# Designing a minibinder for the endoribonuclease YbeY

The target is endoribonuclease YbeY from Dehalococcoides mccartyi.

Target sequence: MILFRHMEINIIVKPPFKKLVSAQFLKKIASETLKAQAADPSSELGIVITGQEEIKELNCKYRQLDEPTDVLSFYMLEENPENLTAPDDFPTPPDEATHLGEVIISYPQAELQAGAAGHSVNHELAFLLIHGVLHLLGYDHHETAAEAVMKSHQDIAMKHIREILE

Starting binder: MSAAESDRLFEQGREAFEQVRAFKAALPNPSFPSLDDLRLLNRGQSFIKRHRDDLSPERIRELERIFEELAQ

Co-folded model of the target and the binder:
């Protein structure tokens, strides 16, 4: 039996946005970002494209911030998971897949920011997705030195995917 | 994979999706987003992708229909 171990990038695009967003595009951006960061090739990542109401409610519930936001990242591995009363019946893969977590993006917010910045919505989605993935990999921007490191990786990733954005 | 193993795998996937449906239906506000829902749906999607060659195309389409219904 020949087995391929590869990244599992799972994408949910909520119905109002399904015709506006390419899942293949998002998968490519996330995959290239993870590869450039030398992430475990068997990593698993969730991506959700949603609206302002849903992301605001998630931001309120899990971050205690009563406002819309453009992107949220939810860690899987380092959090204490008193998290689930939900069923856990999907079989775990035989090899130990690394669950990085989820990146959740507001399409309406990305659209607004793209217009303000003078670039395409796909460009903004890529920017936000890269930002969210870097957070899942442990980068932050709460201190000046950490912010500079994260911005450097962000800029490199954006240059790397420039041809995908054409 | 044996036919018996394939049958068990399909029923495991279908039953897991039905438990997601029951979990969502039991929420106090069904329209309220839950991180648990999103995570379970992502795991369900991984299950379908991982076992695409282990199940008949008809069974894969059935699981995909359930996923699409629940991911709305």
């Amino acid at each position: 039996m020949i087995l391929f171990r590869h990244m599992e990038i799972n994408i949910i695009v909520k119905p109002p946005f399904k015709k506006l967003v390419s899942a293949q595009f998002l998968k490519k951006i996330a995959s290239e970002t993870l590869k450039a960061q030398a992430a475990d090739p068997s990593s698993e990542l969730g991506i959700v494209i949603t609206g302002q109401e849903e992301i605001k409610e998630l931001n309120c519930k899990y971050r205690q911030l009563d406002e819309p936001t453009d992107v949220l990242s939810f860690y899987m591995l380092e959090e204490n998971p008193e998290n689930l009363t939900a069923p856990d019946d999907f079989p775990t893969p035989p090899d130990e897949a690394t669950h990085l977590g989820e990146v959740i993006i507001s399409y309406p917010q990305a659209e607004l920011q793209a217009g303000a910045a003078g670039h395409s919505v796909n460009h903004e989605l890529a920017f936000l997705l890269i930002h969210g993935v870097l957070h899942l990999l442990g980068y932050d921007h709460h201190e000046t030195a950490a912010e500079a490191v994260m911005k450097s990786h962000q800029d490199i990733a954006m240059k790397h995917i420039r041809e995908i954005l054409e | 994979m044996s036919a018996a193993e394939s049958d068990r795998l399909f029923e495991q996937g279908r039953e897991a999706f039905e438990q997601v449906r029951a979990f969502k239906a039991a929420l106090p506000n069904p329209s309220f987003p839950s991180l648990d829902d999103l995570r379970l749906l992502n795991r369900g999607q991984s299950f379908i992708k991982r076992h695409r060659d282990d199940l008949s195309p008809e069974r894969i389409r059935e699981l995909e229909r359930i996923f699409e219904e629940l991911a709305q």

All structures and outcomes here are computed predictions, untested by experiment.

## Helix 2 and its neighbours

Q: Binder N42, in helix 2, touches target N10 and hydrogen-bonds to it through backbone. Is the N42L variant expected to bind less well than the starting design?

A: No, better binding is predicted, and it becomes the running best. Leucine packs against target N10, I11, I12, G46 and V48. This largely nonpolar strand surface probably suits it better than an amide.

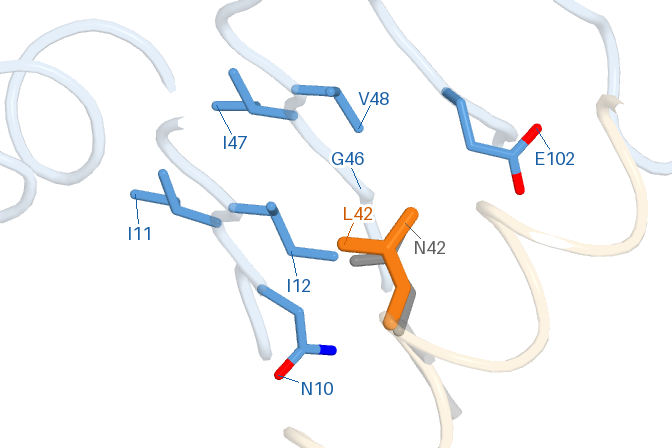
N42L beside target N10, I12 and V48, with the old side chain gray, the new one orange and target residues blue. Here and below, any dashes link polar atoms that lie close in one sampled model; the text follows the consensus of the predictions, so the two can differ.

Q: Binder G13 grazes target F90, Q19 touches target P87, and R43 pairs with target D89. Is the G13L/Q19K/R43M variant predicted to bind less or more avidly than the running best?

A: Less avidly. L13 finds no steady partner, K19 bonds to the target's D89 backbone, and M43 meets target M76, F90 and P93. The lost salt bridge may matter, as may several helix 1 residues leaving target F90.

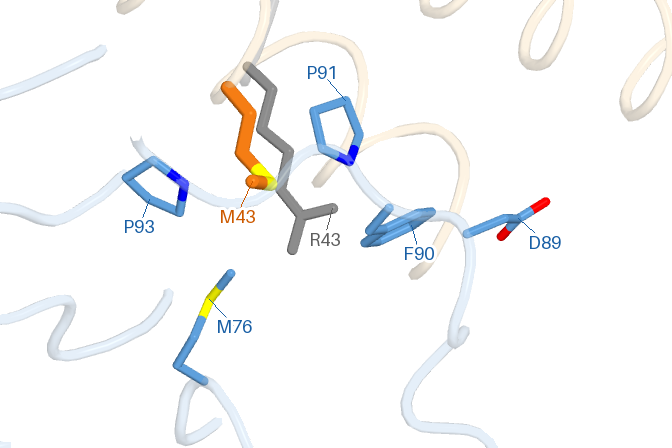
R43M near target M76, D89, F90 and P93.

Q: Binder L38, in helix 2, rests on target L58. How is the L38A variant expected to fare against the running best?

A: Far worse. Alanine only brushes target I12 and V48, and is probably too short to fill this hydrophobic space.

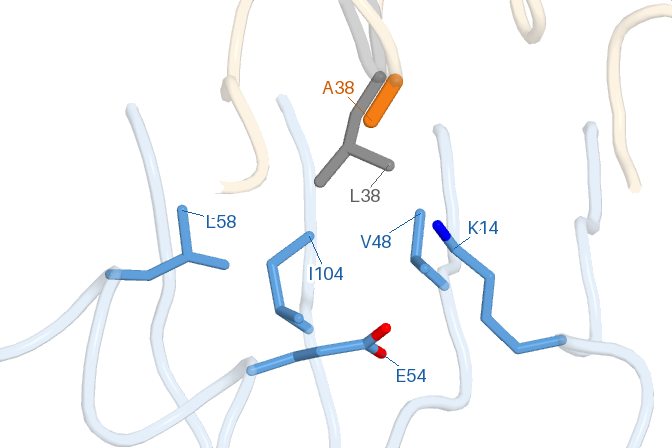
L38A near target V48 and L58.

Q: Binder A16 touches target F90, and F23 touches target L84, A86 and P87. Binder R39 bonds to the target's Y75 backbone and pairs with its E102. Is A16L/F23W/R39K expected to bind less well than the running best?

A: Yes, weaker binding is predicted. L16 keeps target F90, but binder F17, V20 and F47 lose it. W23 touches target L84 and T85, while K39 retains neither polar bond. Any of these changes could contribute.

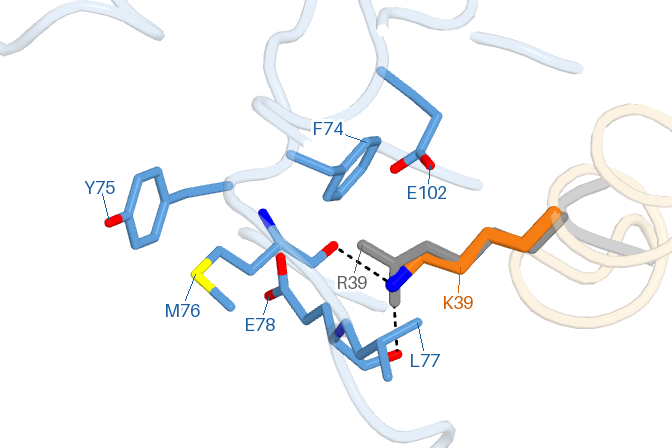
R39K near target Y75 and E102.

Q: Binder L27 has no steady contact, L42 covers the target's strands, and R50 pairs with target E8 and E44. Is L27S/L42N/R50Y predicted to bind less or more avidly?

A: Less avidly. S27 stays free, N42 falls back to target N10, and Y50 trades salt bridges for packing on target L3, P93 and P94. Undoing the helpful leucine likely explains at least part of the loss.

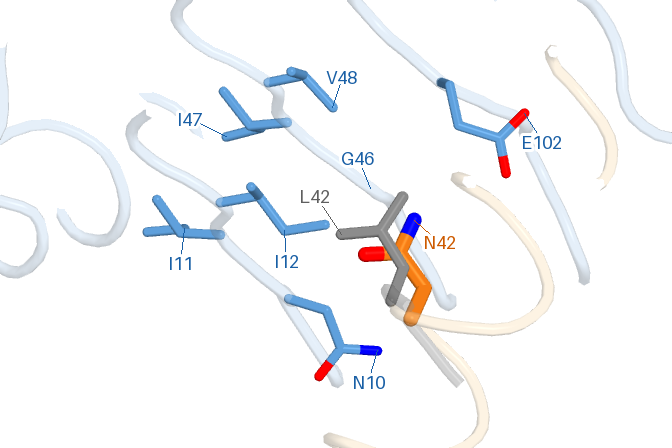
L42N beside target N10, I12 and V48.

Q: Binder F17 touches target F90, S34 grazes target L58, K61 and Y62, and R39 holds target Y75 and E102. How is F17Y/S34E/R39M expected to fare?

A: Far worse. No reliable binding arrangement emerges, so contacts cannot show which substitution is responsible.

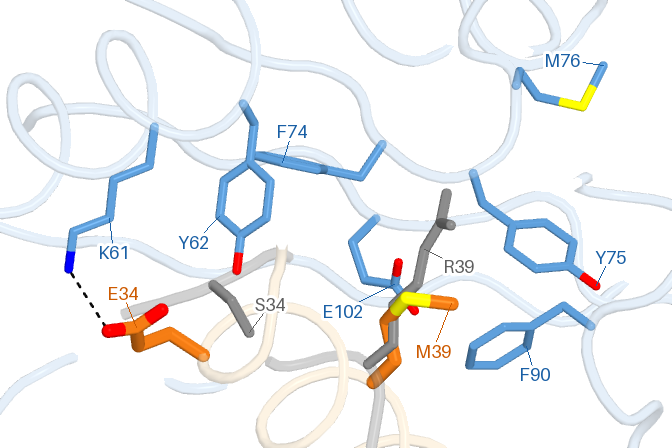
R39M and S34E with target K61, Y62, Y75 and E102.

Q: R39I alone replaces the binder arginine that bonds to target Y75 and E102. Is this variant expected to bind less well?

A: Yes, much weaker binding is predicted. Isoleucine still touches target E102 but makes neither polar bond. This acidic site appears to favor arginine's reach, charge and multiple hydrogen-bond donors.

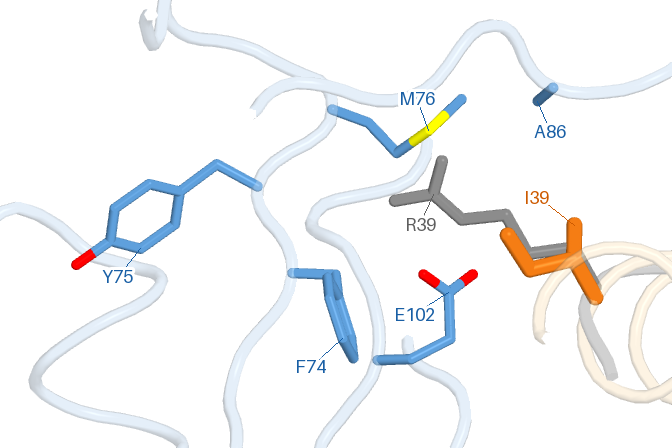
R39I near target Y75 and E102.

## Around the target's F90 loop

Q: Binder A16 touches target F90, F32 touches target E57, and S46 hydrogen-bonds to target E8. Is A16Q/F32L/S46G predicted to bind less or more avidly than the running best?

A: More avidly, and all three substitutions carry forward. Q16 bonds to the target's D88 backbone and packs on its D89 and F90. L32 meets target E53 and E57, while G46 gives up the serine's bond. Glutamine's grip on the loop may help, but its share is not isolated.

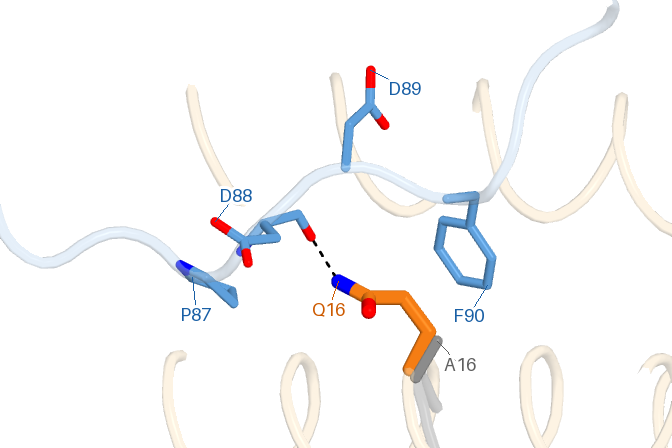
A16Q beside target D88, D89 and F90.

Q: In helix 2, binder L41 grazes target I12, and F47 lies against target F90 and P91. How is L41F/F47L expected to fare?

A: Far worse, and the complex cannot be modelled with confidence. Crowding at binder position 41 or lost aromatic packing at 47 are both plausible causes.

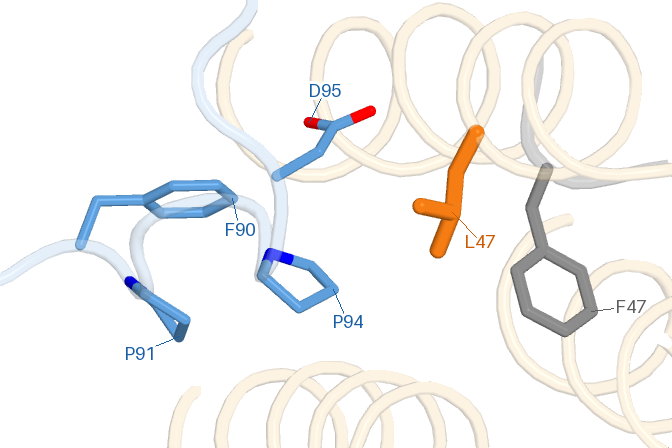
F47L near target F90 and P91.

Q: Binder F23 touches target A86 and P87, D36 touches target A86 near the like-charged target E82, and G44 grazes target F90. Is F23L/D36N/G44F expected to bind less well?

A: Yes, far weaker binding is predicted. L23 and F44 lack steady contacts, and N36 only skims the loop. Any relief from charge repulsion seems outweighed, perhaps by lost packing.

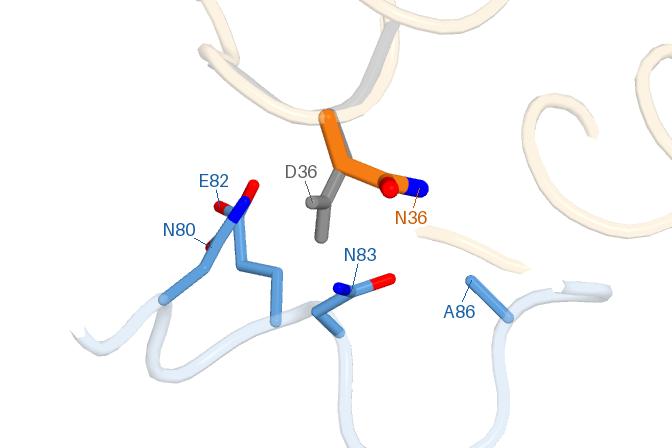
D36N near target N80, E82, N83 and A86.

Q: Binder G44 grazes target F90, and A71, in helix 3, grazes target I12, K14 and P15. Is G44R/A71Y predicted to bind less or more avidly?

A: Much less avidly. R44 bonds to the target's P91 backbone, but Y71 only brushes target K14, and contacts with target E57 and I11 are lost elsewhere. One or both side chains may be too bulky.

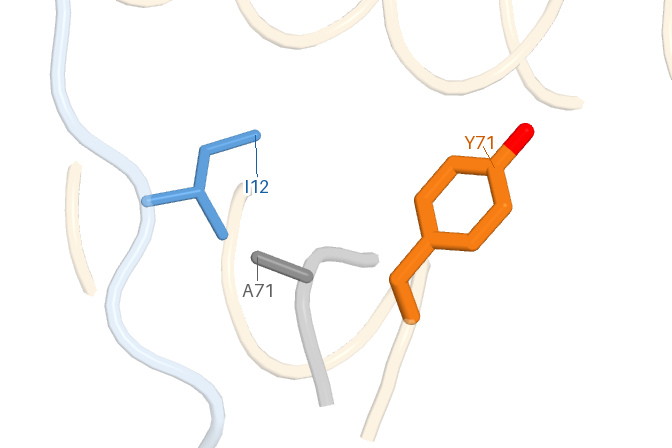
A71Y near target I12.

## Helices 2 and 3

Q: Binder L35 packs on target Y62 and F74, with a backbone bond to the former, while A71 lies loosely by target I12, K14 and P15. How is L35Y/A71V expected to fare against the running best?

A: Better, and both substitutions carry forward. Y35 keeps the old contacts, reaches target E78 and hydrogen-bonds to target E102, while binder R39 switches to target D89. V71 packs on target I12 and K14, with a backbone bond to the latter. Either the added hydroxyl or the snugger valine could account for the gain.

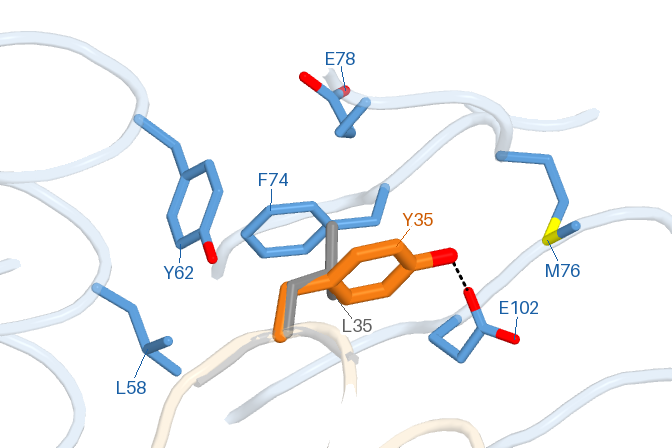
L35Y among target Y62, F74, E78 and E102.

Q: Binder L41 grazes target I12, and V71 sits against target I12 and K14. Is L41F/V71N expected to bind less well?

A: Yes, far weaker binding is predicted, with no dependable model of the complex. L41F now appears in two such variants, which casts suspicion on it, though polar N71 may also suit target I12 poorly.

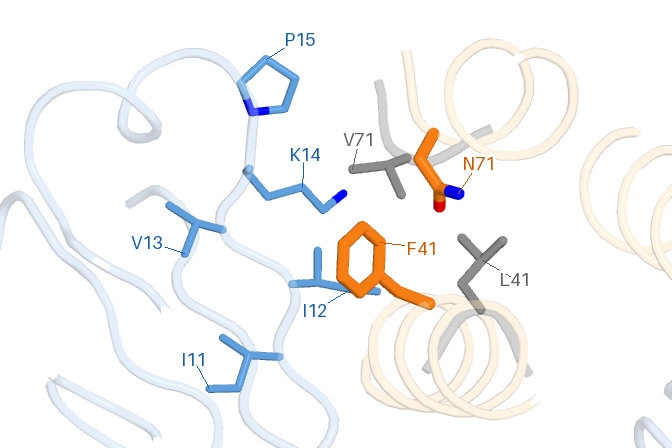
V71N and L41F, laid onto the earlier design's pose, near target I12 and K14.

Q: Binder R39 pairs with target D89, Q45 bonds to the target's I11 backbone, and F67 packs on target I12. Is R39Q/Q45N/F67W predicted to bind less or more avidly?

A: Much less avidly, and its placement is uncertain. Losing the arginine fits the earlier results, but the shorter amide or larger ring could also hurt.

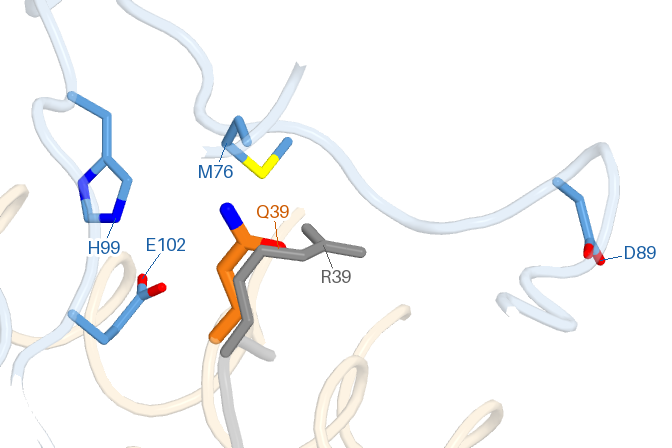
R39Q near target D89 and E102.

Q: Binder R43 bonds to target E44, D89 and H99, K49 to target I9 and N10, and V71 rests on target I12 and K14. How is R43Q/K49L/V71Y expected to fare?

A: Far worse, without a trustworthy docked structure. Removing two positive charges from an acidic interface may be costly, and so may the bulky tyrosine.

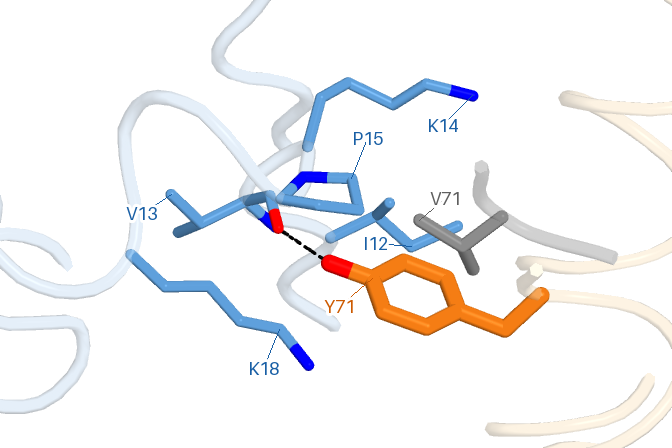
V71Y near target I12, K14 and P15.

## The binder's first loop and helix 3

Q: Binder P33, in the loop, packs on target E54 and L58 and has a backbone bond to target K61. Is P33L expected to bind less well than the running best?

A: No, comparable binding is predicted, and the running best stays. The binder shifts, and L33 makes a backbone bond to target E54. New contacts with target K14, V48 and N10 may offset those lost at target D88, D89 and F90.

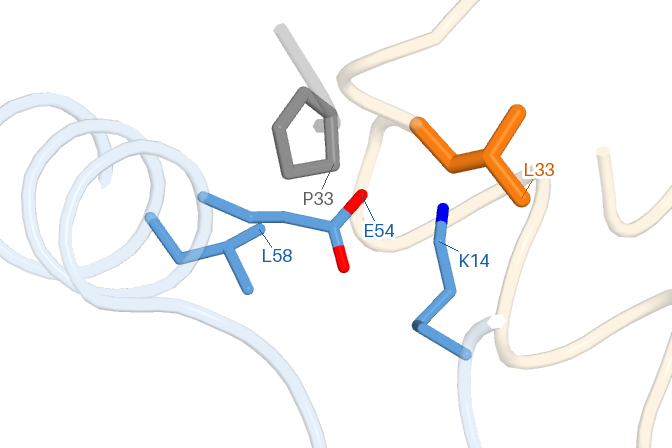
P33L near target K14, E54 and L58.

Q: Binder E68, in helix 3, forms a salt bridge with target K18. Is E68V predicted to bind less or more avidly?

A: Much less avidly. Valine has no steady partner. It removes a negative charge near the lysine, and its branched shape may also suit the helix poorly.

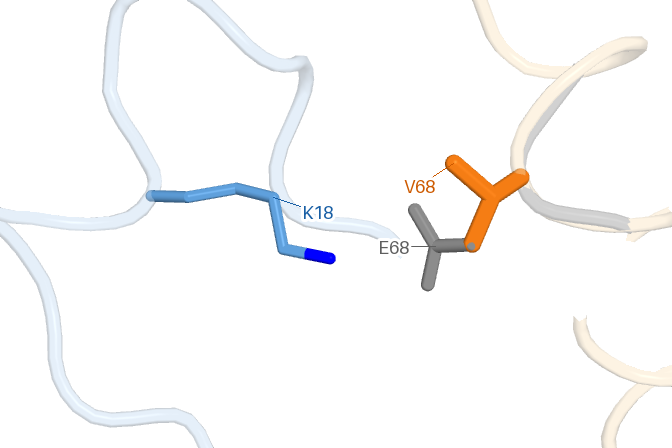
E68V near target K18.

Q: Binder S31 has no steady contact, while P33 meets target E54, L58 and K61. How is S31A/P33I expected to fare?

A: Far worse. A31 stays free, I33 touches only target E54, and binder Q16 and Y35 lose their bonds to target D88 and Y62. Since leucine is tolerated, isoleucine's branching near the backbone may strain the loop, though S31A could also contribute.

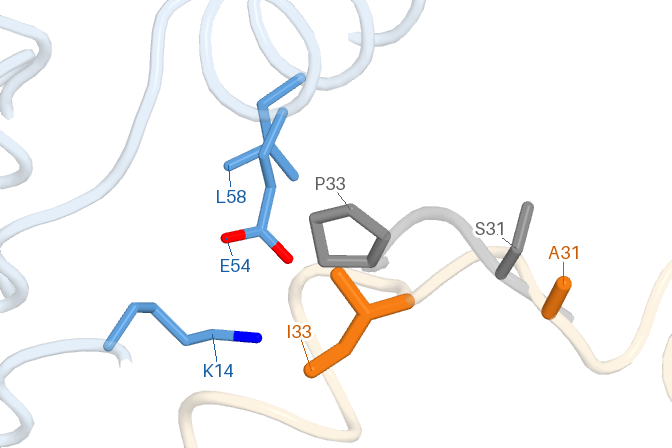
P33I and S31A near target K14, E54 and L58.

Q: Binder Q12 touches target P91, P33 meets target E54, L58 and K61, and E68 pairs with target K18. Is Q12A/P33L/E68D expected to bind less well?

A: No, comparable binding is predicted, and the running best is unchanged. A12 loses contact, L33 again bonds to target E54, and D68 only brushes target K18. Set against E68V, this suggests that keeping an acidic side chain matters more than a close salt bridge.

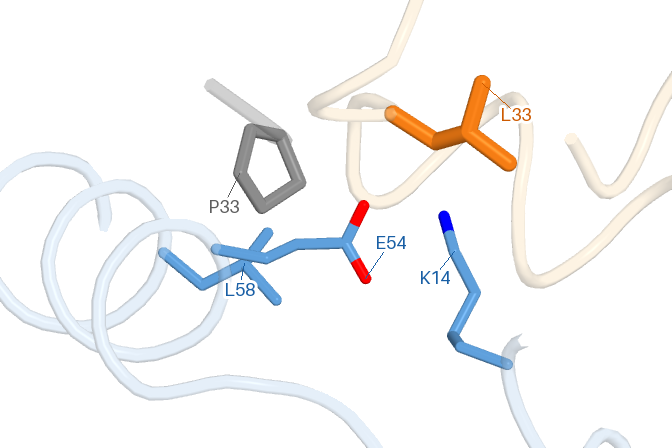
P33L beside target K14, E54 and L58.

## The whole interface

The best design carries A16Q, F32L, L35Y, N42L, S46G and A71V. It is predicted to bind far better than the starting design, with a confidently modelled interface.

Final binder: MSAAESDRLFEQGREQFEQVRAFKAALPNPSLPSYDDLRLLLRGQGFIKRHRDDLSPERIRELERIFEELVQ

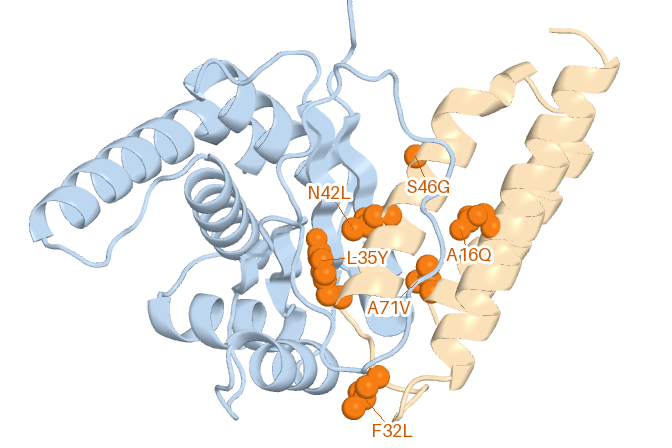
The final complex, with the target pale blue, the binder pale orange and side chains that differ from the start as orange spheres.

The predictions favor a hydrophobic centre, with binder L42 on the strands around target I12 and V48, and binder L38 against target L58. Around it they favor charge matching: binder R39 facing the target's acidic surface, and an acidic residue at binder position 68 near target K18. Single substitutions support these four positions.

Evidence from combined substitutions favors binder Y35 between target Y62, F74 and E102, a compact V71 by target I12, and Q16 along the target's D88–F90 loop. It also favors retaining binder F17, F23 and F47 against that loop, and R43, K49 and R50 for their polar bonds. Binder position 33 accepts proline or leucine.

The predictions discourage shrinking binder L38, returning L42 to asparagine, replacing R39 or putting valine at 68. Less certainly, they argue against bulky side chains at binder positions 41, 44 and 71, and isoleucine at 33.